# Fitting a minibinder to an OsmC family protein

How can a small protein cover a surface that is both oily and charged? The site on this target, an OsmC family protein from Bacilli, was mostly helical, with leucine, isoleucine and valine lying beside lysine and arginine. Covering nonpolar groups releases water favorably, but covering a charge is costly unless it finds a partner.

The target sequence: MVSIEKTNNGTFEIKNELGHVTVGLKSPGGEEGLTPLELISSSLGLCVALTLNQLIERDNLNVDELKVDVGAEKSTEKPSRIARFIVDISFSGEFDEKVKAKLIKIANRACTIGNTLAHGAEVEVNVN

The starting binder, 63 residues long: NNRDVELAPFVIDSFRRQFRAESGKLLSPEEVFDLIDELMEVPENDDDDVEFRAAVAAVAARQ

A model of the two together, with the target as the first chain:
């Protein structure tokens, strides 16, 4: 479970059940933190990056760098939504391009966040 | 070799759910590694669902 609470300085505290925190922002600016668009993009990118890293370590591949960049394109139609995510994966090392392609397919298939975004989810909103 | 590397719980859960949906059978957490190994082995296809179904069939046959 994740809780979001407004702070006194106009930012939002985002906390898990263990008390670990991060900062939500209305817009990019001088304070450290991420916007809602950056948070959903970060969730997708982290999901892919974590899975790839685990497969790389499992197979003892020699990877120099792993980088995942996530872009988002807003819909030009109603309702206001993200119409498209673009995930750019960069990693290098001494291994077969066929192995690289397989690892990317496996990571993408395992990614629950990616599957959720591609297929949609039911959203229930309650007011107390 | 690095046999101490663990898959994150969400990775294990994702493959277990997809295996059940595809085969109707249960996949143990240890068998997730077998499924990943099979995914690396099956012939490449532009449609990754074809690769996945082939890997699931191979693992399910060995259970």
């Amino acid at each position: 479970m994740v809780s979001i609470e407004k702070t006194n300085n106009g930012t939002f505290e985002i906390k898990n059940e263990l008390g670990h925190v991060t900062v939500g922002l209305k817009s990019p600016g001088g304070e450290e933190g991420l916007t809602p668009l950056e948070l959903i993009s970060s969730s997708l990118g982290l999901c892919v990056a974590l899975t790839l890293n685990q497969l790389i370590e499992r197979d003892n591949l020699n990877v120099d760098e792993l980088k995942v960049d996530v872009g988002a394109e807003k819909s030009t139609e109603k309702p206001s939504r993200i119409a498209r995510f673009i995930v750019d994966i960069s990693f290098s090392g001494e291994f077969d391009e066929k192995v690289k392609a397989k690892l990317i397919k496996i990571a993408n298939r395992a990614c629950t966040i990616g599957n959720t975004l591609a297929h949609g989810a039911e959203v229930e909103v309650n007011v107390n | 070799n690095n046999r101490d590397v663990e898959l994150a719980p969400f990775v294990i859960d994702s493959f277990r759910r997809q295996f059940r949906a595809e085969s109707g059978k249960l996949l143990s957490p240890e068998e997730v590694f077998d499924l990943i190994d099979e995914l690396m082995e099956v012939p490449e296809n532009d449609d990754d669902d074809v690769e996945f179904r082939a890997a699931v069939a191979a693992v399910a046959a060995r259970q």

All structures and binding outcomes here came from a computer model judging predicted interfaces, and none was measured. Each design changed the parent sequence, meaning the best binder so far, and was compared with it.

## F10L/F15P/M40D/D48E

With F10L/F15P/M40D/D48E, predicted affinity fell sharply, and the model could not place the binder reliably. In the parent sequence, Phe10 touched the target's Cys47, Phe15 covered its Ile106, Arg109 and Ala110, and Asp48 paired with Arg109. Binder Met40 lay against target Val99, Lys102, Leu103 and Ile106. A proline inside the first helix and a carboxylate on that largely oily patch were both plausible causes.

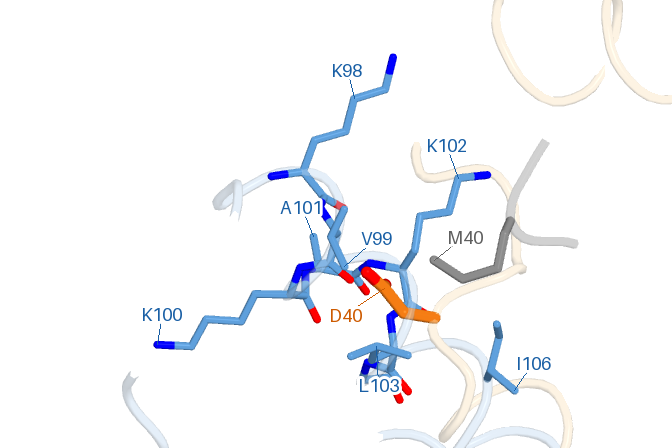
M40D overlaid on the parent pose near target Val99, Lys102, Leu103 and Ile106, with the old side chain gray, the new one orange and target residues blue. Only one of the repeated predictions is pictured each time, with dashes for its possible hydrogen bonds; only those that persist from model to model count as bonds in the text.

## L7M/S14A/D37E/L39W

L7M/S14A/D37E/L39W made the binder far less likely to bind, by the model, and left its position uncertain. Binder Leu7 had only grazed target Gln54, while Ser14 hydrogen-bonded to the backbone of target Ala110. Binder Asp37 had formed a salt bridge with target Arg58, and Leu39 rested on target Ile106. Tryptophan may have been too bulky there, or the longer glutamate may have misaligned the bridge.

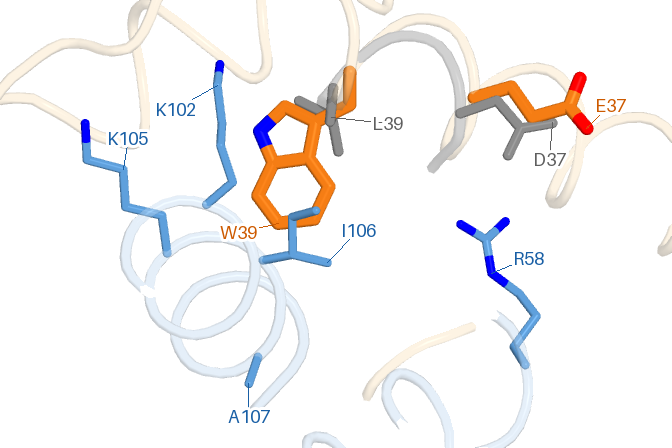
L39W and D37E overlaid on the parent pose, with target Arg58, Lys102 and Ile106.

## N1Y/F15T/I36E/D48E

N1Y/F15T/I36E/D48E brought a large decrease in predicted affinity, with no dependable complex. Binder Asn1 had no lasting partner, and glutamate at 48 preserved the charge facing target Arg109. Suspicion therefore fell on the other changes: threonine removed the Phe15 ring from target Ile106, and glutamate put a charge where Ile36 had met target Leu55 and Arg58.

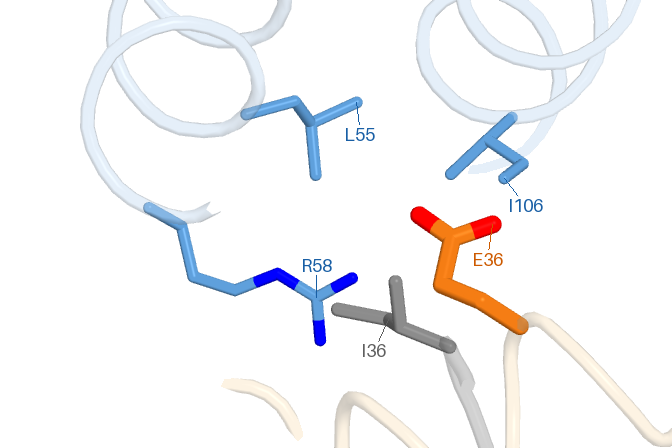
I36E overlaid on the parent pose beside target Leu55, Arg58 and Ile106.

## L39A/E51A

After L39A/E51A, predicted affinity decreased, and the docking became unclear. Alanine shortened the binder side chain that had reached target Ile106 from position 39. It also removed Glu51, the binder's salt-bridge partner for target Lys102 and Lys105. Either lost packing or lost charge pairing could have been responsible.

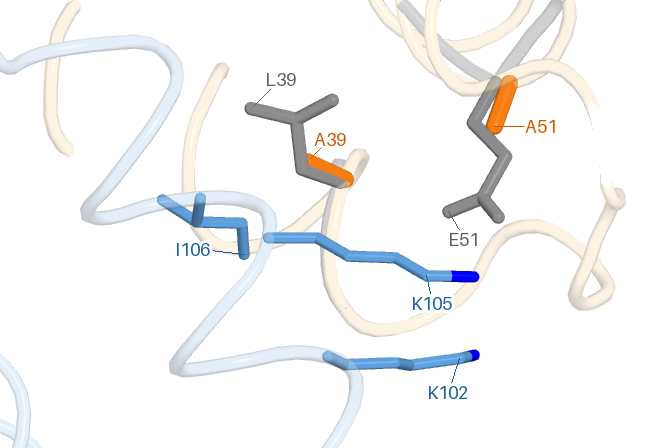
L39A and E51A near target Lys102, Lys105 and Ile106.

## L39G/D49N

The L39G/D49N design was much less likely to bind, according to the model, which found no convincing arrangement. Glycine offered target Ile106 no side chain and probably loosened the binder's second helix. Asparagine kept roughly the shape of binder Asp49 but lacked the charge for its salt bridge to target Arg109.

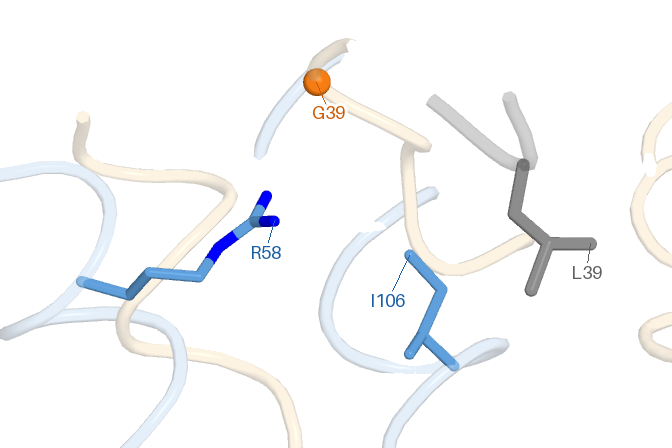
L39G overlaid on the parent pose, with target Arg58 and Ile106.

## A8L/L39M/E44M

With A8L/L39M/E44M, predicted affinity increased. Binder Leu8 kept alanine's backbone hydrogen bond to target Gln54 and added packing against Leu50 and Gln54. Binder Met39 preserved the contact with target Ile106 and the backbone bond to Lys102. Binder Met44 leaned on target Lys102, whereas glutamate had touched Lys98, and the unchanged Ile36 now reached target Ile106.

Broader nonpolar contact was a reasonable explanation, since even lysine has a hydrocarbon stem to pack against. All three changes entered the parent sequence.

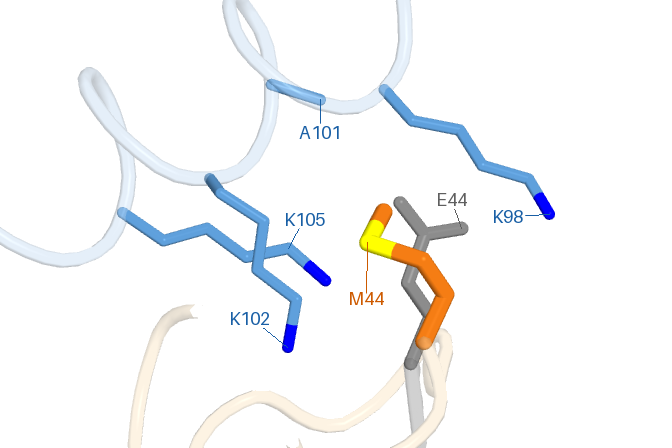
E44M among target Lys98, Ala101, Lys102 and Lys105.

## Q18W/I36D

Q18W/I36D lowered predicted affinity steeply and yielded no trustworthy binding mode. Binder Gln18 had hydrogen-bonded to target Arg109, including its backbone, an arrangement tryptophan was unlikely to reproduce. Aspartate at binder position 36 brought charge to target Leu55 and Ile106, where nearby Arg58 may have offered too little compensation.

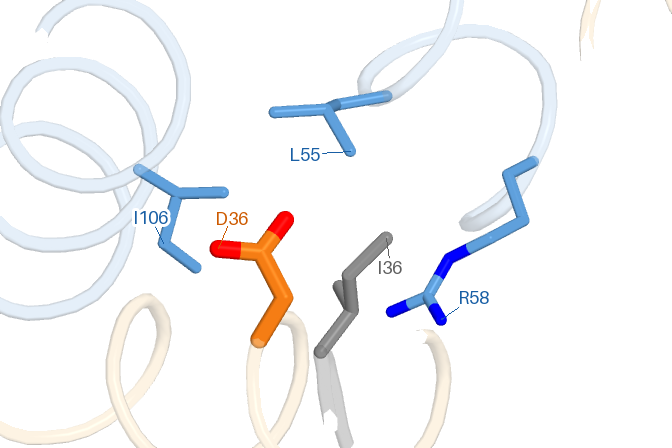
I36D overlaid on the parent pose next to target Leu55, Arg58 and Ile106.

## N1Q/F33W/D37W/F52E

N1Q/F33W/D37W/F52E left the binder far less likely to bind in the model, without a settled orientation. Position 1 had made no steady contact. Binder Phe33 and Asp37, however, had both engaged target Arg58, and paired tryptophans removed the salt bridge while possibly crowding that arginine. Glutamate at binder position 52 also sacrificed the ring lying against target Arg109.

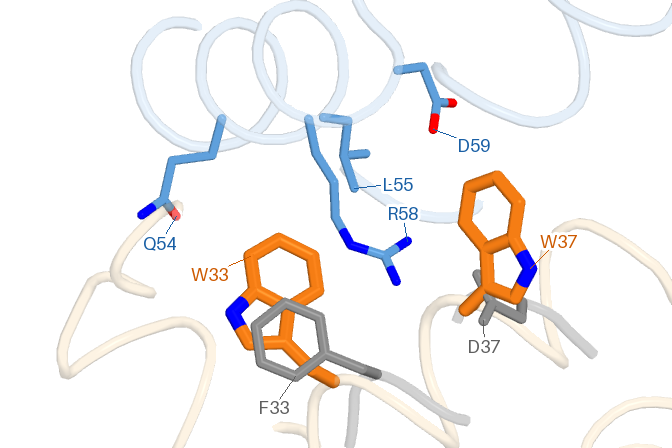
F33W and D37W around target Gln54, Leu55, Arg58 and Asp59.

## F10W/S14N/N45D

For F10W/S14N/N45D, the predicted loss of affinity was large, and the complex was poorly defined. Tryptophan enlarged the binder ring beside target Cys47. Asparagine may have fitted badly where the small binder Ser14 met target Ala110. Binder Asn45 had bonded to target Lys105 through backbone, so the contacts gave no clear reason to blame aspartate.

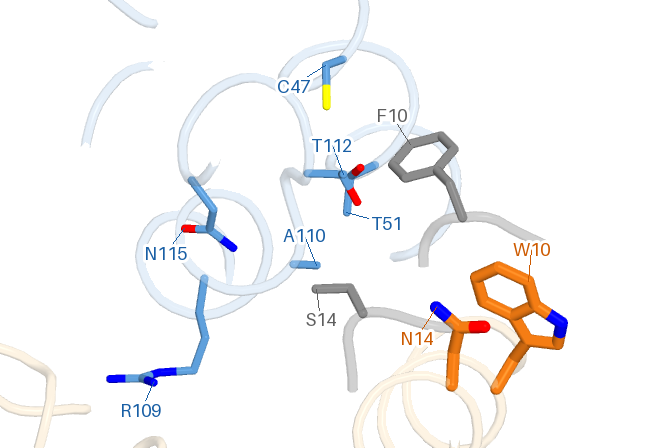
F10W and S14N overlaid on the parent pose, with target Cys47, Thr51, Arg109 and Ala110.

## E6N/F10W/M44E

E6N/F10W/M44E left predicted affinity essentially unchanged, and the parent sequence stayed. Binder Asn6 kept the backbone bond to target Gln54, Trp10 reached target Leu50 as well as Cys47, and Glu44 returned from target Lys102 to Lys98. Gains and losses may have cancelled. Tryptophan could evidently fit at 10, pointing to S14N or N45D in the previous design.

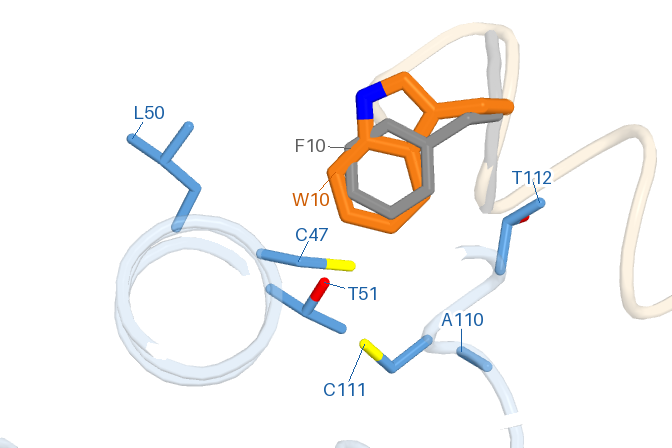
F10W beside target Cys47, Leu50 and Thr51.

## L7H/M40W

With L7H/M40W, the model judged binding much less likely and could not locate the binder with confidence. Histidine made the binder's contact with target Gln54 more polar. Tryptophan replaced the flexible Met40, which had fitted among target Val99, Lys102, Leu103 and Ile106. Together with the earlier aspartate, this suggested that shape mattered there as well as hydrophobicity, though neither was tested alone.

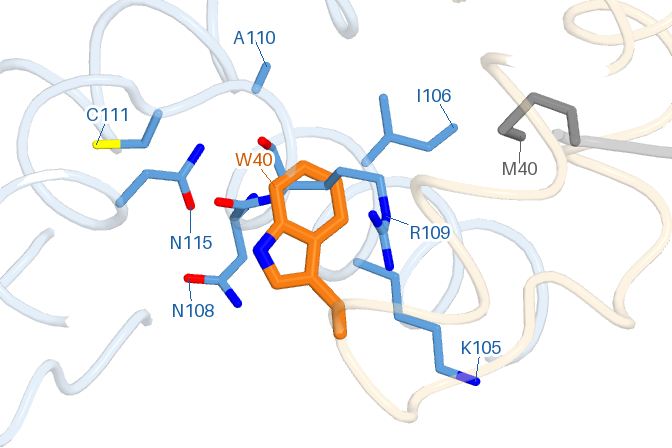
M40W overlaid on the parent pose, with target Lys105, Ile106, Arg109 and Ala110.

## F10Y/V11M

F10Y/V11M was about as likely to bind as the parent sequence, by the model, and was not kept. Binder Tyr10 added hydrogen bonds to target Thr51 and the Cys47 backbone. Binder Met11 extended beyond target Thr51 to Gln54 and Leu55, but Ile36 lost touch with target Ile106. That loss, or the cost of stripping water from the hydroxyl, may have offset the new contacts.

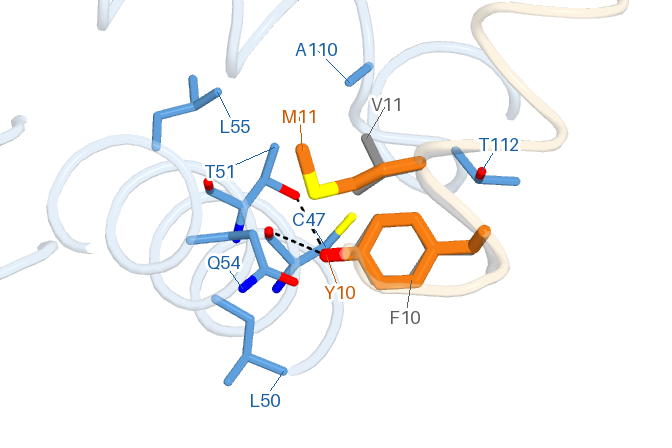
F10Y and V11M facing target Cys47, Thr51, Gln54 and Leu55.

## N1Q/S14A/F33H/V42A

N1Q/S14A/F33H/V42A raised predicted affinity and became the parent sequence. Binder Gln1 now touched target Arg58, and His33 added a backbone hydrogen bond to that arginine while retaining phenylalanine's packing. Binder Ala14 still sat against target Ala110 without serine's hydrogen bond, and Ala42 kept the backbone bond to target Lys102.

Fuller engagement of Arg58 may have helped, even though binder Arg3 drew near its like charge and Ile36 slipped off target Ile106. N1Q and S14A had both appeared in much poorer designs, a warning against blaming every member of a group.

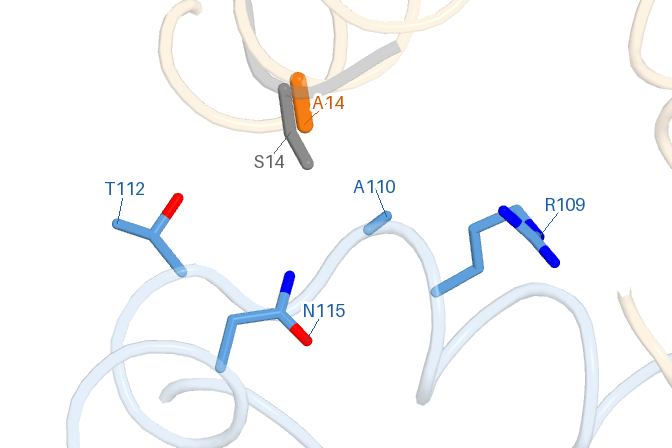
S14A near target Arg109, Ala110, Thr112 and Asn115.

## V11L/I36Q/M39E

Under V11L/I36Q/M39E, predicted affinity dropped greatly and no reliable fit emerged. Leucine altered the shape that binder Val11 had presented to target Thr51 and Ala110. The likelier problem, by inference, was polarity in the binder's second helix: glutamine replaced Ile36 against target Leu55, and glutamate replaced Met39 against target Ile106.

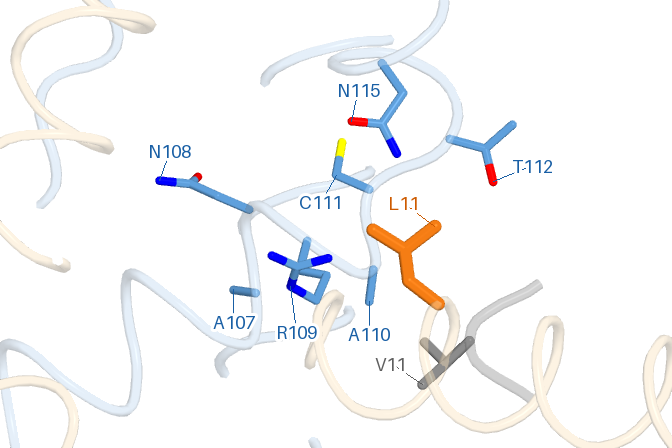
V11L overlaid on the parent pose, with target Arg109, Ala110 and Thr112.

## V11A/F15W/D49R

V11A/F15W/D49R was far less likely to bind, by the model, and its placement was doubtful. Alanine shrank the binder's contact surface for target Thr51 and Ala110, while tryptophan may have overfilled the space Phe15 occupied by target Ile106. Arginine at binder position 49 put a positive charge where aspartate had attracted target Arg109.

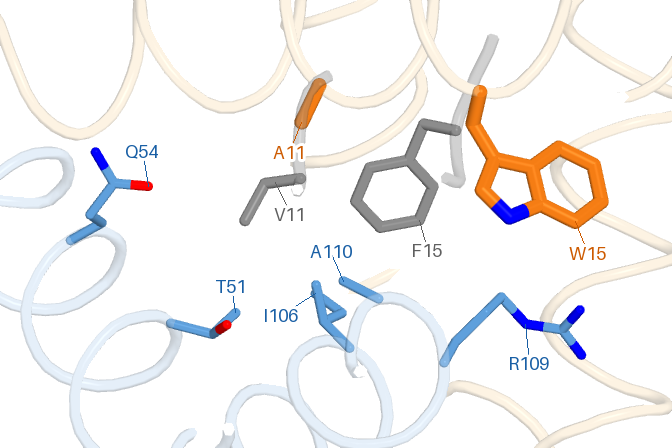
F15W and V11A overlaid on the parent pose, with target Thr51, Ile106, Arg109 and Ala110.

## V5L/F10W

Following V5L/F10W, predicted affinity increased, and both changes were carried forward. Binder Leu5 kept valine's contacts with target Glu57 and Arg58 and also reached Gln54. Binder Trp10 spanned target Cys47 and Leu50, this time with a hydrogen bond to Thr51. Because F10W had earlier been part of a neutral design, the gain could have come from leucine, the new bond, or both.

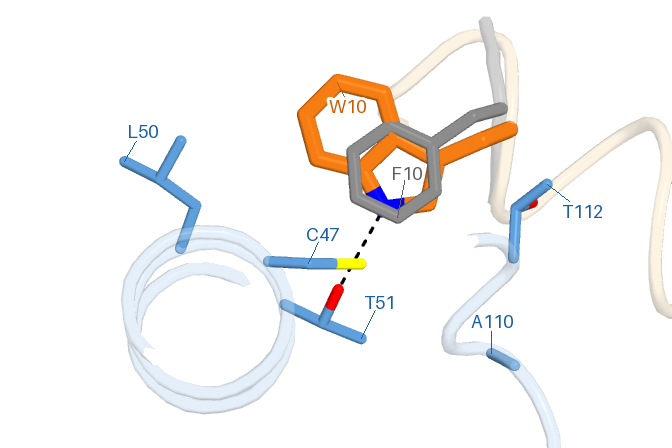
F10W with target Cys47, Leu50, Thr51 and Ala110.

## L5G/A42I

L5G/A42I caused a steep decrease in predicted affinity, leaving the binding geometry unresolved. Glycine removed the binder side chain lying across target Gln54, Glu57 and Arg58, and probably made that loop floppier. Binder position 42 had bonded to target Lys102 through backbone with either valine or alanine, so its contacts did not explain any harm from isoleucine.

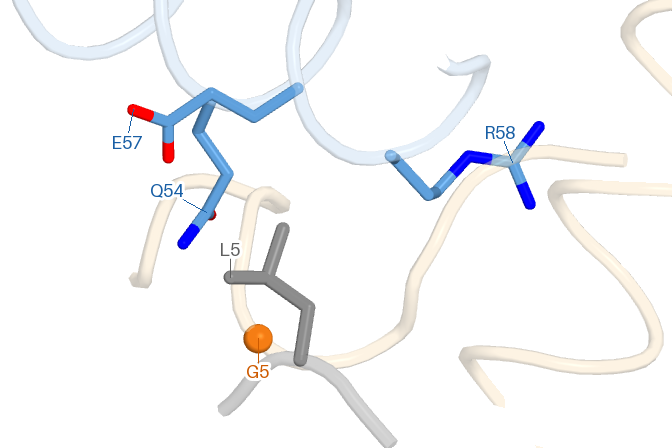
L5G overlaid on the parent pose alongside target Gln54, Glu57 and Arg58.

## E6P/I12V

With E6P/I12V, predicted affinity held roughly level, and neither change was adopted. Binder Pro6 kept the backbone bond to target Gln54, as glutamate and asparagine had, and position 12 had no steady target contact before or after. Binder Leu5 lost its packing on target Gln54 and Arg58 without an evident penalty, so those contacts alone were unlikely to explain its value.

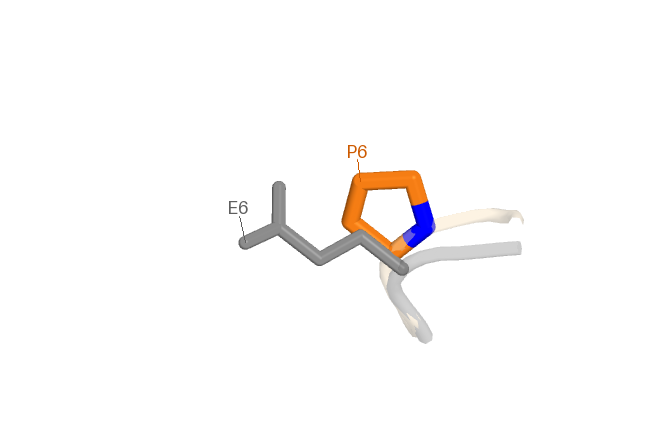
E6P, with no target residue close enough to be drawn.

## What this target wanted from a binder

The best design combined N1Q/V5L/A8L/F10W/S14A/F33H/L39M/V42A/E44M. It was far more likely to bind than the starting sequence, by the model, and its interface was predicted with confidence.

Its sequence: QNRDLELLPWVIDAFRRQFRAESGKLLSPEEVHDLIDEMMEAPMNDDDDVEFRAAVAAVAARQ

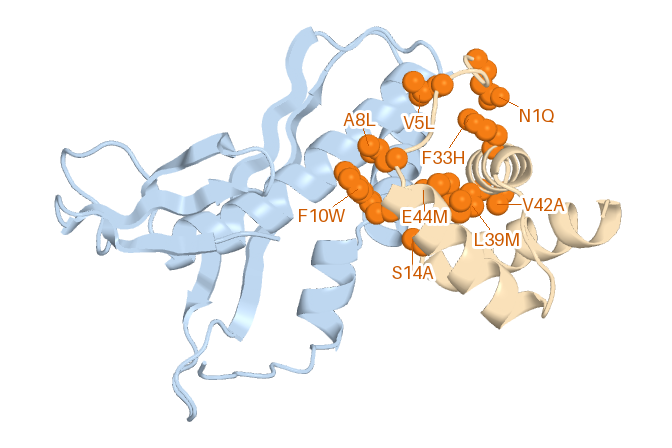
The whole final complex, with the target pale blue, the binder pale orange and side chains that differ from the start as orange spheres.

Since changes always came in groups, the preferences at single positions remained inferences. The predictions favored a nonpolar core of binder Phe15, Ile36, Met40 and leucine or methionine at 39, covering target Ile106 and its surroundings from Leu55 to Leu103. They also favored leucines at binder positions 5 and 8 along target Gln54, an aromatic ring at 10 by target Cys47, medium-sized nonpolar side chains at 11, and a small residue at 14 against target Ala110.

Around that core, the favored designs gave the target's positive charges partners. Binder Asp37 and His33 met target Arg58, and Glu51 met target Lys102 and Lys105. Binder Asp48, Asp49, Gln18 and Phe52 surrounded target Arg109.

The predictions argued against polar or charged side chains at binder positions 36, 39 and 40, tryptophan at 15, 39 or 40, glycine at 5 or 39, and proline at 15. They also disfavored giving up the acids that faced the target's lysines and arginines.